# Designing an antibody Fv against a YafQ family toxin

The target is a bacterial YafQ family toxin from a type II toxin-antitoxin system.

Target sequence: MFEVKYTTRFKKDYKLLKKRGCDMNKLLDVIDVLREGRELPPQYKDHPLRGDYEGHRDCHIEPDWILIYYKNENTLVLSLTRTGTHSDVF

The site is mostly helical. It combines aromatic and aliphatic residues, including Y6, F10, Y14, L28 and I31, with charged ones such as K11, K18, D29, D32 and R35.

Starting Fv: VH: EVQLQQSGGELAKPGASVKMSCKSSGYTDEFYFMHWAKQAAGAGLEWIGYIDMFVDITAYNAAFKGKATLAADKSSSTAYMAAAALTSEDSAVYYCARYDLLTDSYWGQGTTLTVSS VL: DVLMTQAPLTLPVSLGDQASISCRSSQALKQVLGGYYLEWYLQKPGQSPALLIYKASKRASGVPDRFSGSGSGTDFTLKISRVEAEDLGVYYCFQSYYTPNTFGGGTKLEIK

Predicted starting complex, target first:
């Protein structure tokens, strides 16, 4: 099982979405799957990122709700970097 | 292993206030929820609310809004529940329960509150 | 508020029997990744509640495989394939999808 870590920006993103009334259980459920080392079903469109987020992955909690994360398979660390709409994050 | 230790039993008079604590120990991180529940003698469990320990956001059962106040001290890994304007109907065992994400929960031993005139 | 109705209220059994406890919600719980936000707890006499099943069907750590959960929507079931003495106590279902979160009224599993 991966140790879950968070960026300061992820905390702010999380708080914003919770205050907006988003269904935070959807995000937490995806984090649980990733923490367990399981793969997400195809509808989550999990894929690697490049550029500013090189080494990170993007998955879709909902079509317009993304989670940006990083997994270190050697240290077993799952780092949650950003979450929100594309315009919130990019 | 995560363990929760709740504060000791309380005797209170009607109209008083009480503040009880729930200290988490063992392997812990910031991303968990602390729930609180009430169980009156011979009764079932009643959900009071939770505090999202990650972002310090609370949610309450409307029946307890104004009665109960949830708070946390992250530096000591301690959650608090305060109850005000006590009546005999507040006599119960109060549990805290830690939820690590949405998969596991750990429960404290309970704090007995007795409100008597 | 979502009402969680358990049946039966009291379930007398002999050791080794199969037991089945139902929990019905007044509103359908939505399916999420990994199941439903529906949990089962056992409270043994004089003890705190302990988690048995989460996400409606997943056993918590250390829970024997004689415990199983199933269901969807409004109807959920906890089954115990062979009741042992350590299984006696009060069982509660709990939904955490809607606010307020709500417990069922409890089912007391006891010896005939």
């Amino acid at each position: 099982m991966f140790e879950v870590k968070y960026t300061t920006r992820f905390k702010k993103d999380y708080k914003l979405l919770k205050k907006r009334g988003c269904d935070m259980n959807k995000l937490l459920d995806v984090i649980d799957v990733l923490r367990e080392g399981r793969e997400l079903p195809p509808q989550y469109k999990d894929h690697p990122l490049r550029g500013d987020y090189e080494g990170h992955r993007d998955c879709h909690i909902e079509p317009d709700w993304i989670l940006i994360y990083y997994k270190n398979e050697n240290t077993l660390v799952l780092s949650l970097t950003r979450t929100g709409t594309h315009s919130d994050v990019f | 292993e995560v363990q929760l230790q709740q504060s000791g039993g309380e005797l209170a008079k009607p109209g008083a206030s009480v503040k009880m604590s729930c200290k988490s120990s063992g392997y812990t991180d910031e991303f968990y929820f602390m729930h609180w529940a009430k169980q009156a003698a011979g009764a079932g469990l009643e959900w009071i609310g939770y505090i999202d320990m990650f972002v310090d956001i609370t949610a309450y059962n409307a029946a307890f809004k104004g009665k109960a106040t949830l708070a946390a001290d992250k530096s000591s890994s301690t959650a608090y529940m305060a109850a005000a304007a006590l009546t005999s109907e507040d006599s119960a065992v109060y549990y805290c329960a830690r939820y690590d994400l949405l998969t596991d929960s750990y429960w404290g031993q309970g704090t007995t509150l007795t409100v008597s005139s | 508020d979502v009402l969680m109705t358990q049946a039966p209220l009291t379930l007398p059994v002999s050791l080794g029997d199969q037991a089945s406890i139902s929990c019905r919600s007044s509103q359908a719980l939505k399916q999420v990744l990994g199941g439903y936000y529906l949990e089962w707890y056992l409270q043994k006499p004089g003890q705190s509640p302990a988690l048995l099943i989460y996400k409606a069907s997943k056993r918590a750590s250390g829970v024997p495989d004689r415990f199983s959960g199933s269901g969807s929507g409004t109807d959920f079931t906890l089954k115990i394939s062979r009741v042992e003495a350590e299984d006696l106590g009060v069982y509660y279902c709990f939904q955490s999808y809607y606010t307020p979160n709500t417990f069922g009224g409890g089912t007391k599993l006891e010896i005939k």

Binder residues carry a VH or VL prefix, and unprefixed residues belong to the target. Numbering is sequential along each chain. All structures and binding outcomes here come from computation, not measurement.

## VH F31W + VH F54D + VH I57Y

Is complex formation predicted to be favoured or disfavoured by these mutations?

Strongly disfavoured. In the starting design, VH F31 lies against Y14 and L28, VH F54 against Y6, F10, K11 and Y14, and VH I57 against three lysines. The mutant cannot be placed reliably. Aspartate plausibly suits the aromatic patch poorly, but either enlarged side chain could also contribute.

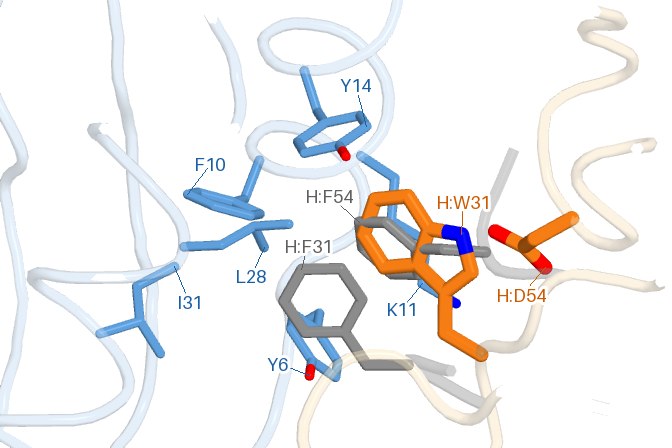
VH F31W and VH F54D near Y6, F10, Y14 and L28, with old side chains gray, new ones orange and target residues blue. Each close-up shows one of several predicted models, with close polar atoms joined by dashes; the text follows the consensus of the predictions, so the two can differ.

## VH F31Y + VL L33I + VL Y37F

Does predicted binding get better or worse with this mutant?

Much worse, and no dependable pose emerges. VL Y37F removes the hydroxyl that bonds to the N25 backbone, VL L33I reshapes a side chain resting on V30, V33, P41 and Y44, and VH F31Y adds a polar group near L28. Their effects cannot be separated.

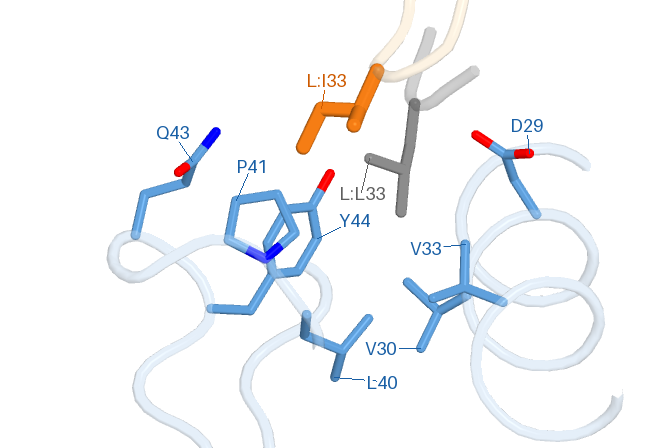
VL L33I, overlaid on the earlier pose, beside V30, V33, P41 and Y44.

## VH F54S + VH I57L

Keep or toss this pair?

Toss; predicted binding worsens. VH S54 only grazes Y14 and K15, giving up the ring's broad packing. VH L57 retains K18 but loses K15 and K19, and VH F31 and VH F33 leave L28. Reduced nonpolar contact is a likely cause.

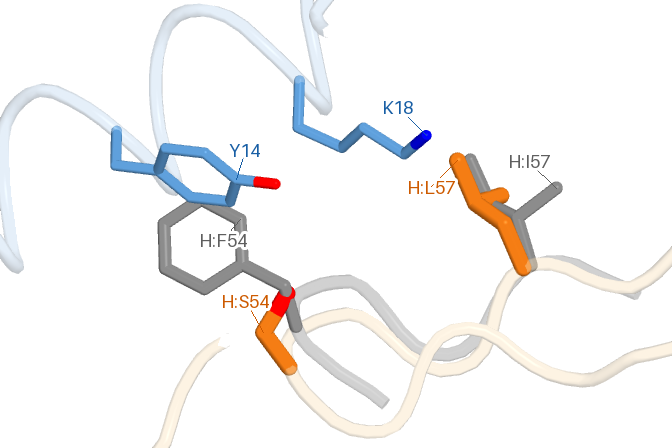
VH F54S and VH I57L near Y14 and K18, with the old binder overlaid on the new pose.

## VH F54D + VL G34K

How does predicted affinity change with these mutations?

It falls sharply, leaving the binding geometry uncertain. A carboxylate replaces the ring facing Y6, F10 and Y14, which probably costs packing. VL G34 only brushes D29, though replacing a flexible glycine could also strain its loop.

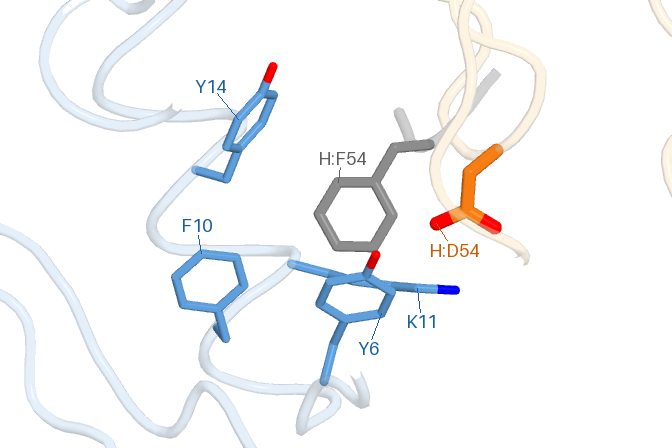
VH F54D, overlaid on the earlier pose, beside Y6, F10, K11 and Y14.

## VH D52L + VL Y37R

Does this pair hurt or help modelled binding?

It helps, and the mutant becomes the best design so far. VH D52L trades a hydrogen bond to Y14 and a salt bridge with K18 for packing against Y14. VL R37 hydrogen-bonds to N25, whose backbone the tyrosine bound. Leucine may suit the aromatic surface better than a charge does, but neither mutation is tested alone.

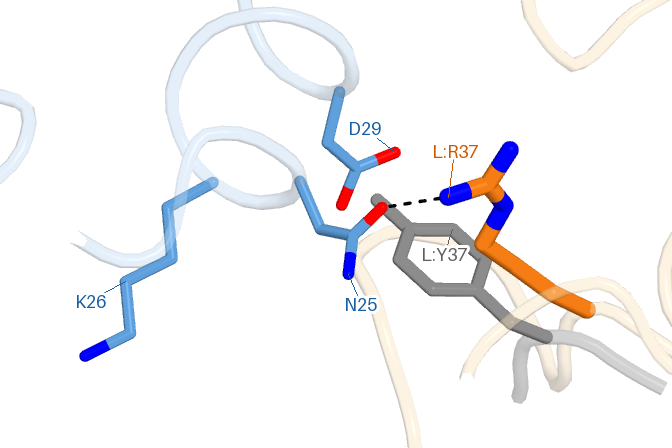
VL Y37R beside N25, K26 and D29.

## VL V32N + VL L33K

Do the predictions favour or disfavour complex formation after these mutations?

They disfavour it. VL N32 adds a hydrogen bond to D29, but VL K33 lies against Q43 and Y44, losing leucine's backbone bond to D29 and its packing with D29, V33 and P41. That largely nonpolar patch seems to prefer leucine.

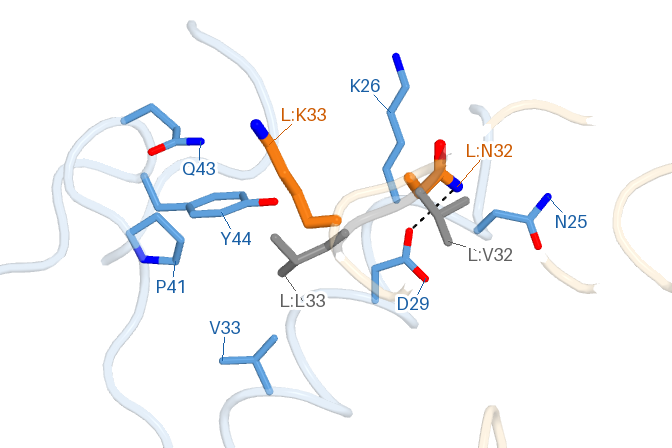
VL V32N and VL L33K near D29, V33, P41, Q43 and Y44.

## VH E30R + VH V55P + VL L33F

Should we expect better or worse binding from this mutant?

Far worse, most likely. In the best design so far, VH E30 bonds to Y6, VH V55 touches K11, Y14 and K15, and VL L33 sits against V33, P41 and Y44. Charge reversal, proline's rigid backbone or the bulkier ring could each interfere; without a trustworthy pose, the cause stays open.

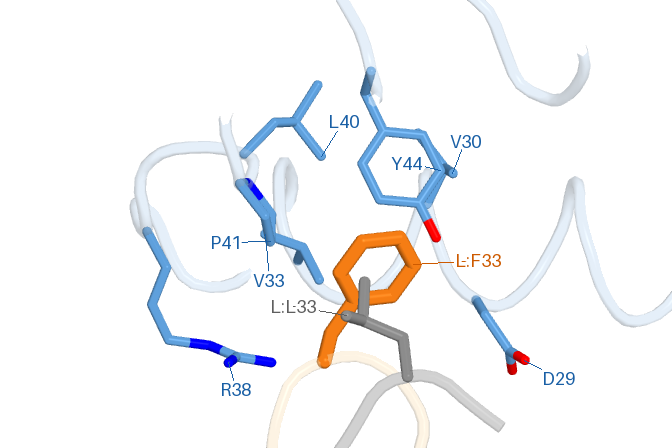
VL L33F beside D29, V33, P41 and Y44.

## VH F54V + VH I57Y + VH L102K

For binding, is this set one to keep or toss?

Toss; computed binding is much weaker, with no settled pose. Valine offers Y6, F10 and Y14 less surface than VH F54, while VH I57Y adds bulk near Y14 and K18. VH L102 touches D29 and D32, so lysine looks attractive there, but it does not rescue this combination.

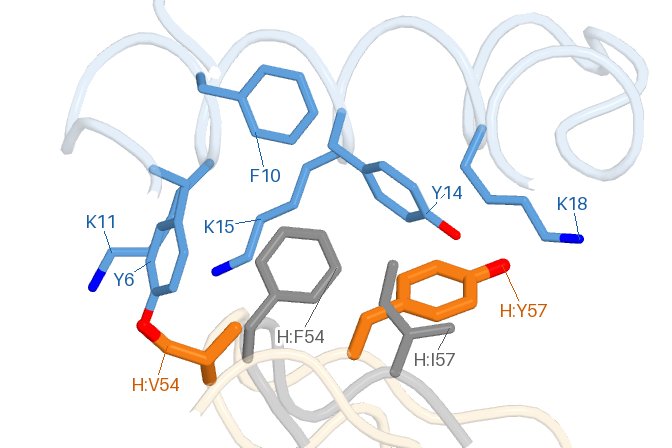
VH F54V and VH I57Y near Y6, F10, Y14 and K18.

## VH Y27N + VH I57R

What happens to predicted affinity with this pair?

It drops steeply, and the new contacts cannot be assigned. Beforehand, VH Y27 only skims F2, E3 and R35, while VH I57 rests on Y14 and K18. Arginine may be repelled by the nearby lysines, and losing the tyrosine could alter CDR-H1.

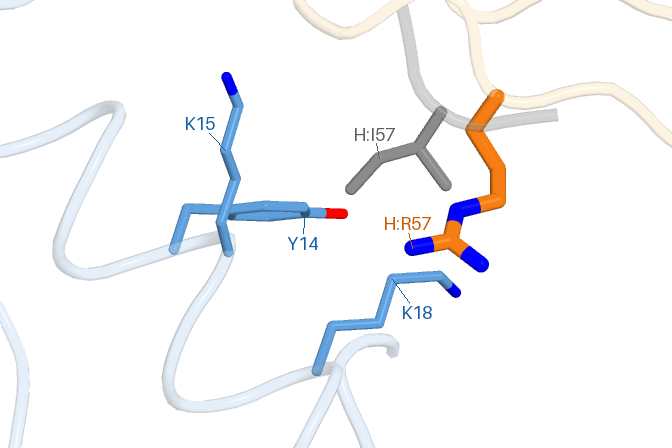
VH I57R beside Y14, K15 and K18.

## VH V55A + VL V32L + VL R37Y

Are these mutations expected to hurt or help binding?

Neither, so they are not carried forward. VH A55 loses most of valine's contact with K11, Y14 and K15, whereas VL L32 reaches N25 and K26 as well as D29. VL Y37 bonds to D29 instead of N25. Gains and losses may cancel.

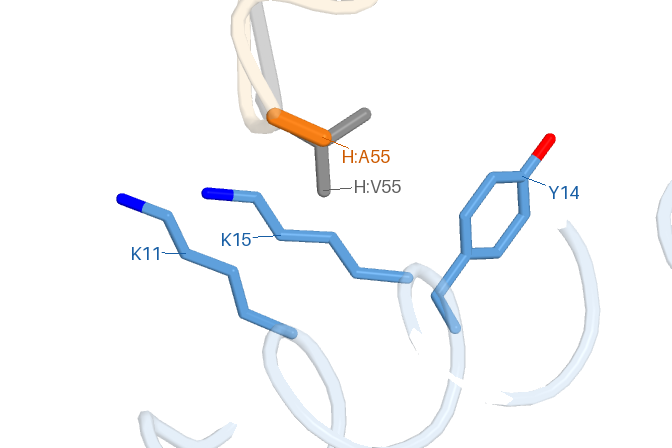
VH V55A beside K11, Y14 and K15.

## VH D29S + VH E30D

Is the modelled complex favoured or disfavoured by this pair?

Favoured, making this the best design so far. VH S29 gives up a hydrogen bond to the V4 backbone, while the shorter VH D30 keeps the bond to Y6 and adds packing against it. Elsewhere, salt bridges form from VL R37 to D29 and from VL K55 to E36, although VL L33 and VL Y97 lose hydrogen bonds. The benefit may reflect a small resettling of the whole interface.

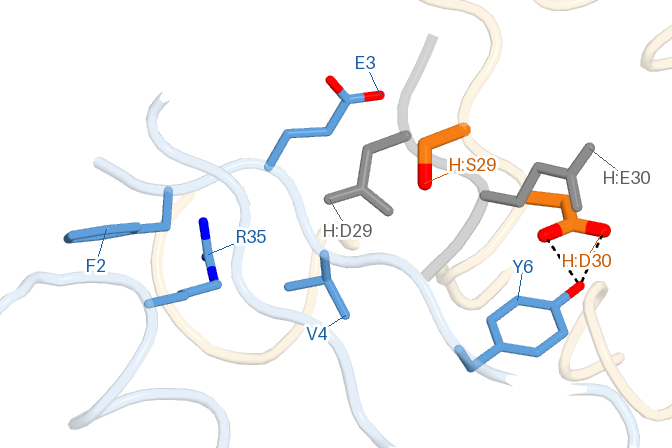
VH D29S and VH E30D near V4, Y6 and R35.

## VH F31Y + VH F54V + VH L101H

Is binding predicted to get worse or better with this mutant?

Much worse. VH Y31 loses Y6 and L80 while gaining R35. VH V54 holds Y6 but loses F10 and Y14, and VH H101 touches L28 in place of I31 and D32. Together, the smaller or more polar side chains probably loosen the hydrophobic centre of the interface.

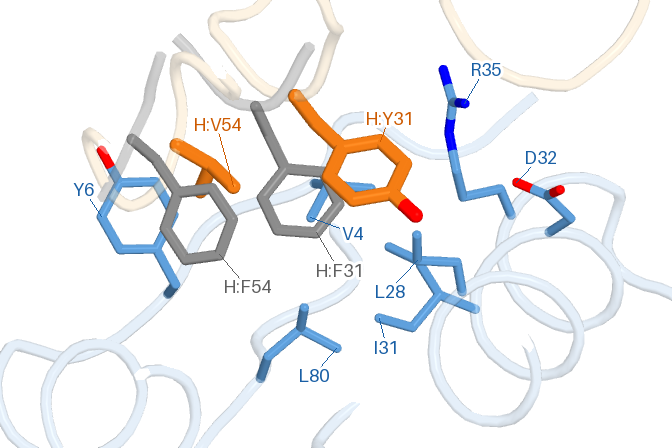
VH F31Y and VH F54V near V4, Y6, L28, I31 and L80.

## VH T103S + VL R37Y

Would you keep or toss these mutations?

Either; predicted binding is about the same, and the best design so far stays. VH S103 preserves the hydrogen bond to R35 but stops touching E36. VL Y37 still binds the N25 backbone but lacks the salt bridge with D29. VL K55 switches from E36 to D29, perhaps compensating.

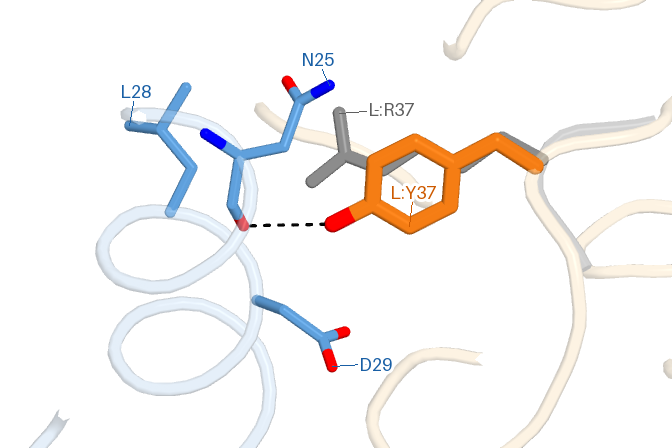
VL R37Y beside N25, L28 and D29.

## VH L52R + VH L102I

How does predicted affinity respond to this pair?

It falls a long way, and the Fv docks differently. VH L52 lies on Y14, whereas VH R52 pairs with D29 and E36. VH I102 meets M24, N25 and L28 instead of D29 and D32. New salt bridges need not mean progress when the original arrangement is lost.

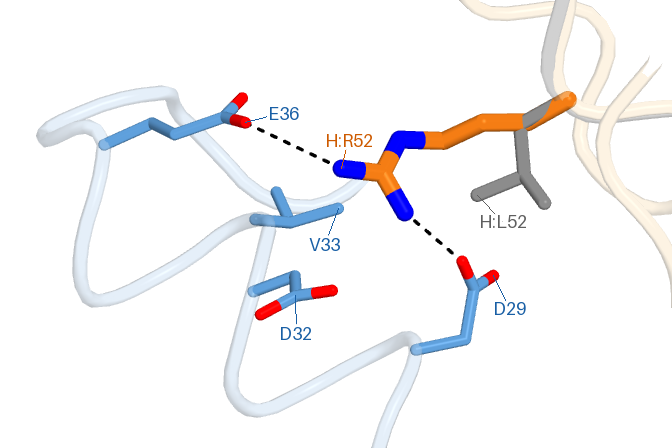
VH L52R near D29, D32, V33 and E36, with the old binder overlaid on the new pose.

## VH S29E + VH F33N + VH L101K

Does this set help or hurt predicted binding?

It hurts badly. VH E29 gains a salt bridge with R35, but VH N33 loses the ring's contact with L28, and VH K101 scarcely reaches D32, where leucine packed against both I31 and D32. The lost nonpolar contacts probably outweigh the new charge pair.

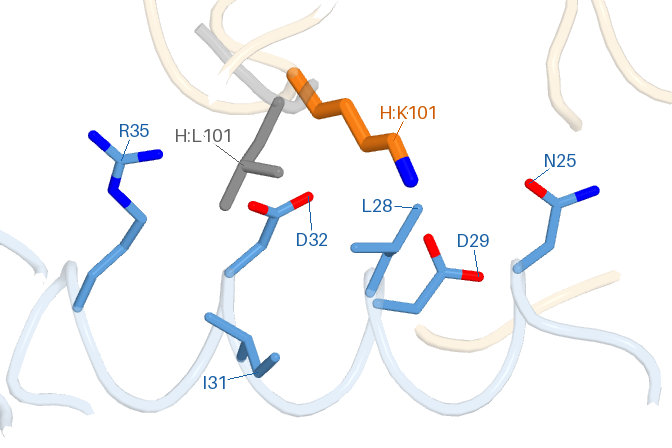
VH L101K near L28, I31, D32 and R35.

## VH Y99R + VL V32S + VL G35A

Is complex formation expected to be favoured or disfavoured by these mutations?

Favoured, and they are carried forward. VL S32 keeps valine's packing against D29 and adds a hydrogen bond to it. Neither VH position 99 nor VL position 35 contacts the target steadily, before or after, so any effect there is probably indirect. VH L101 gains contact with L28, and VH L102 a backbone hydrogen bond to D32. No single mutation can take the credit.

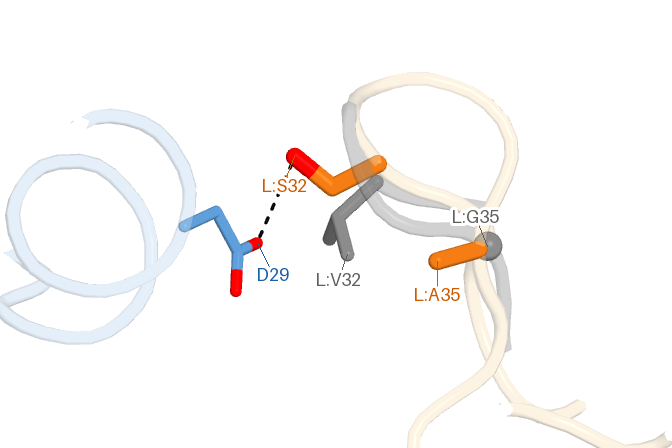
VL V32S and VL G35A near D29.

## What this target wants from a binder

The best design overall carries VH D29S + VH E30D + VH D52L + VH Y99R + VL V32S + VL G35A + VL Y37R. Its predicted binding is far better than the starting design's, and its interface is modelled with confidence.

Final Fv: VH: EVQLQQSGGELAKPGASVKMSCKSSGYTSDFYFMHWAKQAAGAGLEWIGYILMFVDITAYNAAFKGKATLAADKSSSTAYMAAAALTSEDSAVYYCARRDLLTDSYWGQGTTLTVSS VL: DVLMTQAPLTLPVSLGDQASISCRSSQALKQSLGAYRLEWYLQKPGQSPALLIYKASKRASGVPDRFSGSGSGTDFTLKISRVEAEDLGVYYCFQSYYTPNTFGGGTKLEIK

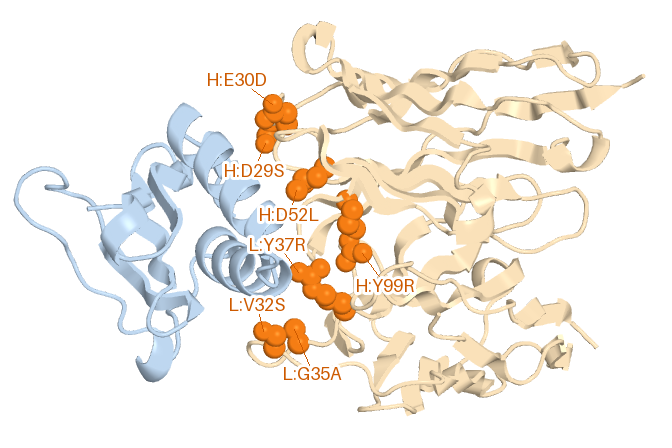
The final complex, with the target pale blue, the binder pale orange and side chains that differ from the start as orange spheres.

The predictions favour a hydrophobic centre. VH F31 meets V4, Y6, L28, I31 and L80, VH F54 covers Y6, F10 and Y14, and VH F33 and VH L101 lie against L28. Aliphatic VH L52, VH V55 and VH I57 surround Y14, while VL L33 fits the patch formed by V33, P41 and Y44.

Around this centre, they favour polar partners: VH D30 for Y6, VL S32 for D29, VH D104 for R35, and VL K55 for D32 and E36. VL position 37 appears to accept arginine or tyrosine, both able to hydrogen-bond, and VH position 103 threonine or serine.

They argue against shrinking VH F54, enlarging VH F31 or VH I57, replacing VL L33, or putting positive charge at VH positions 52, 57 or 101. Each of these warnings comes from mutants with several changes, so it marks a likely risk rather than an isolated effect.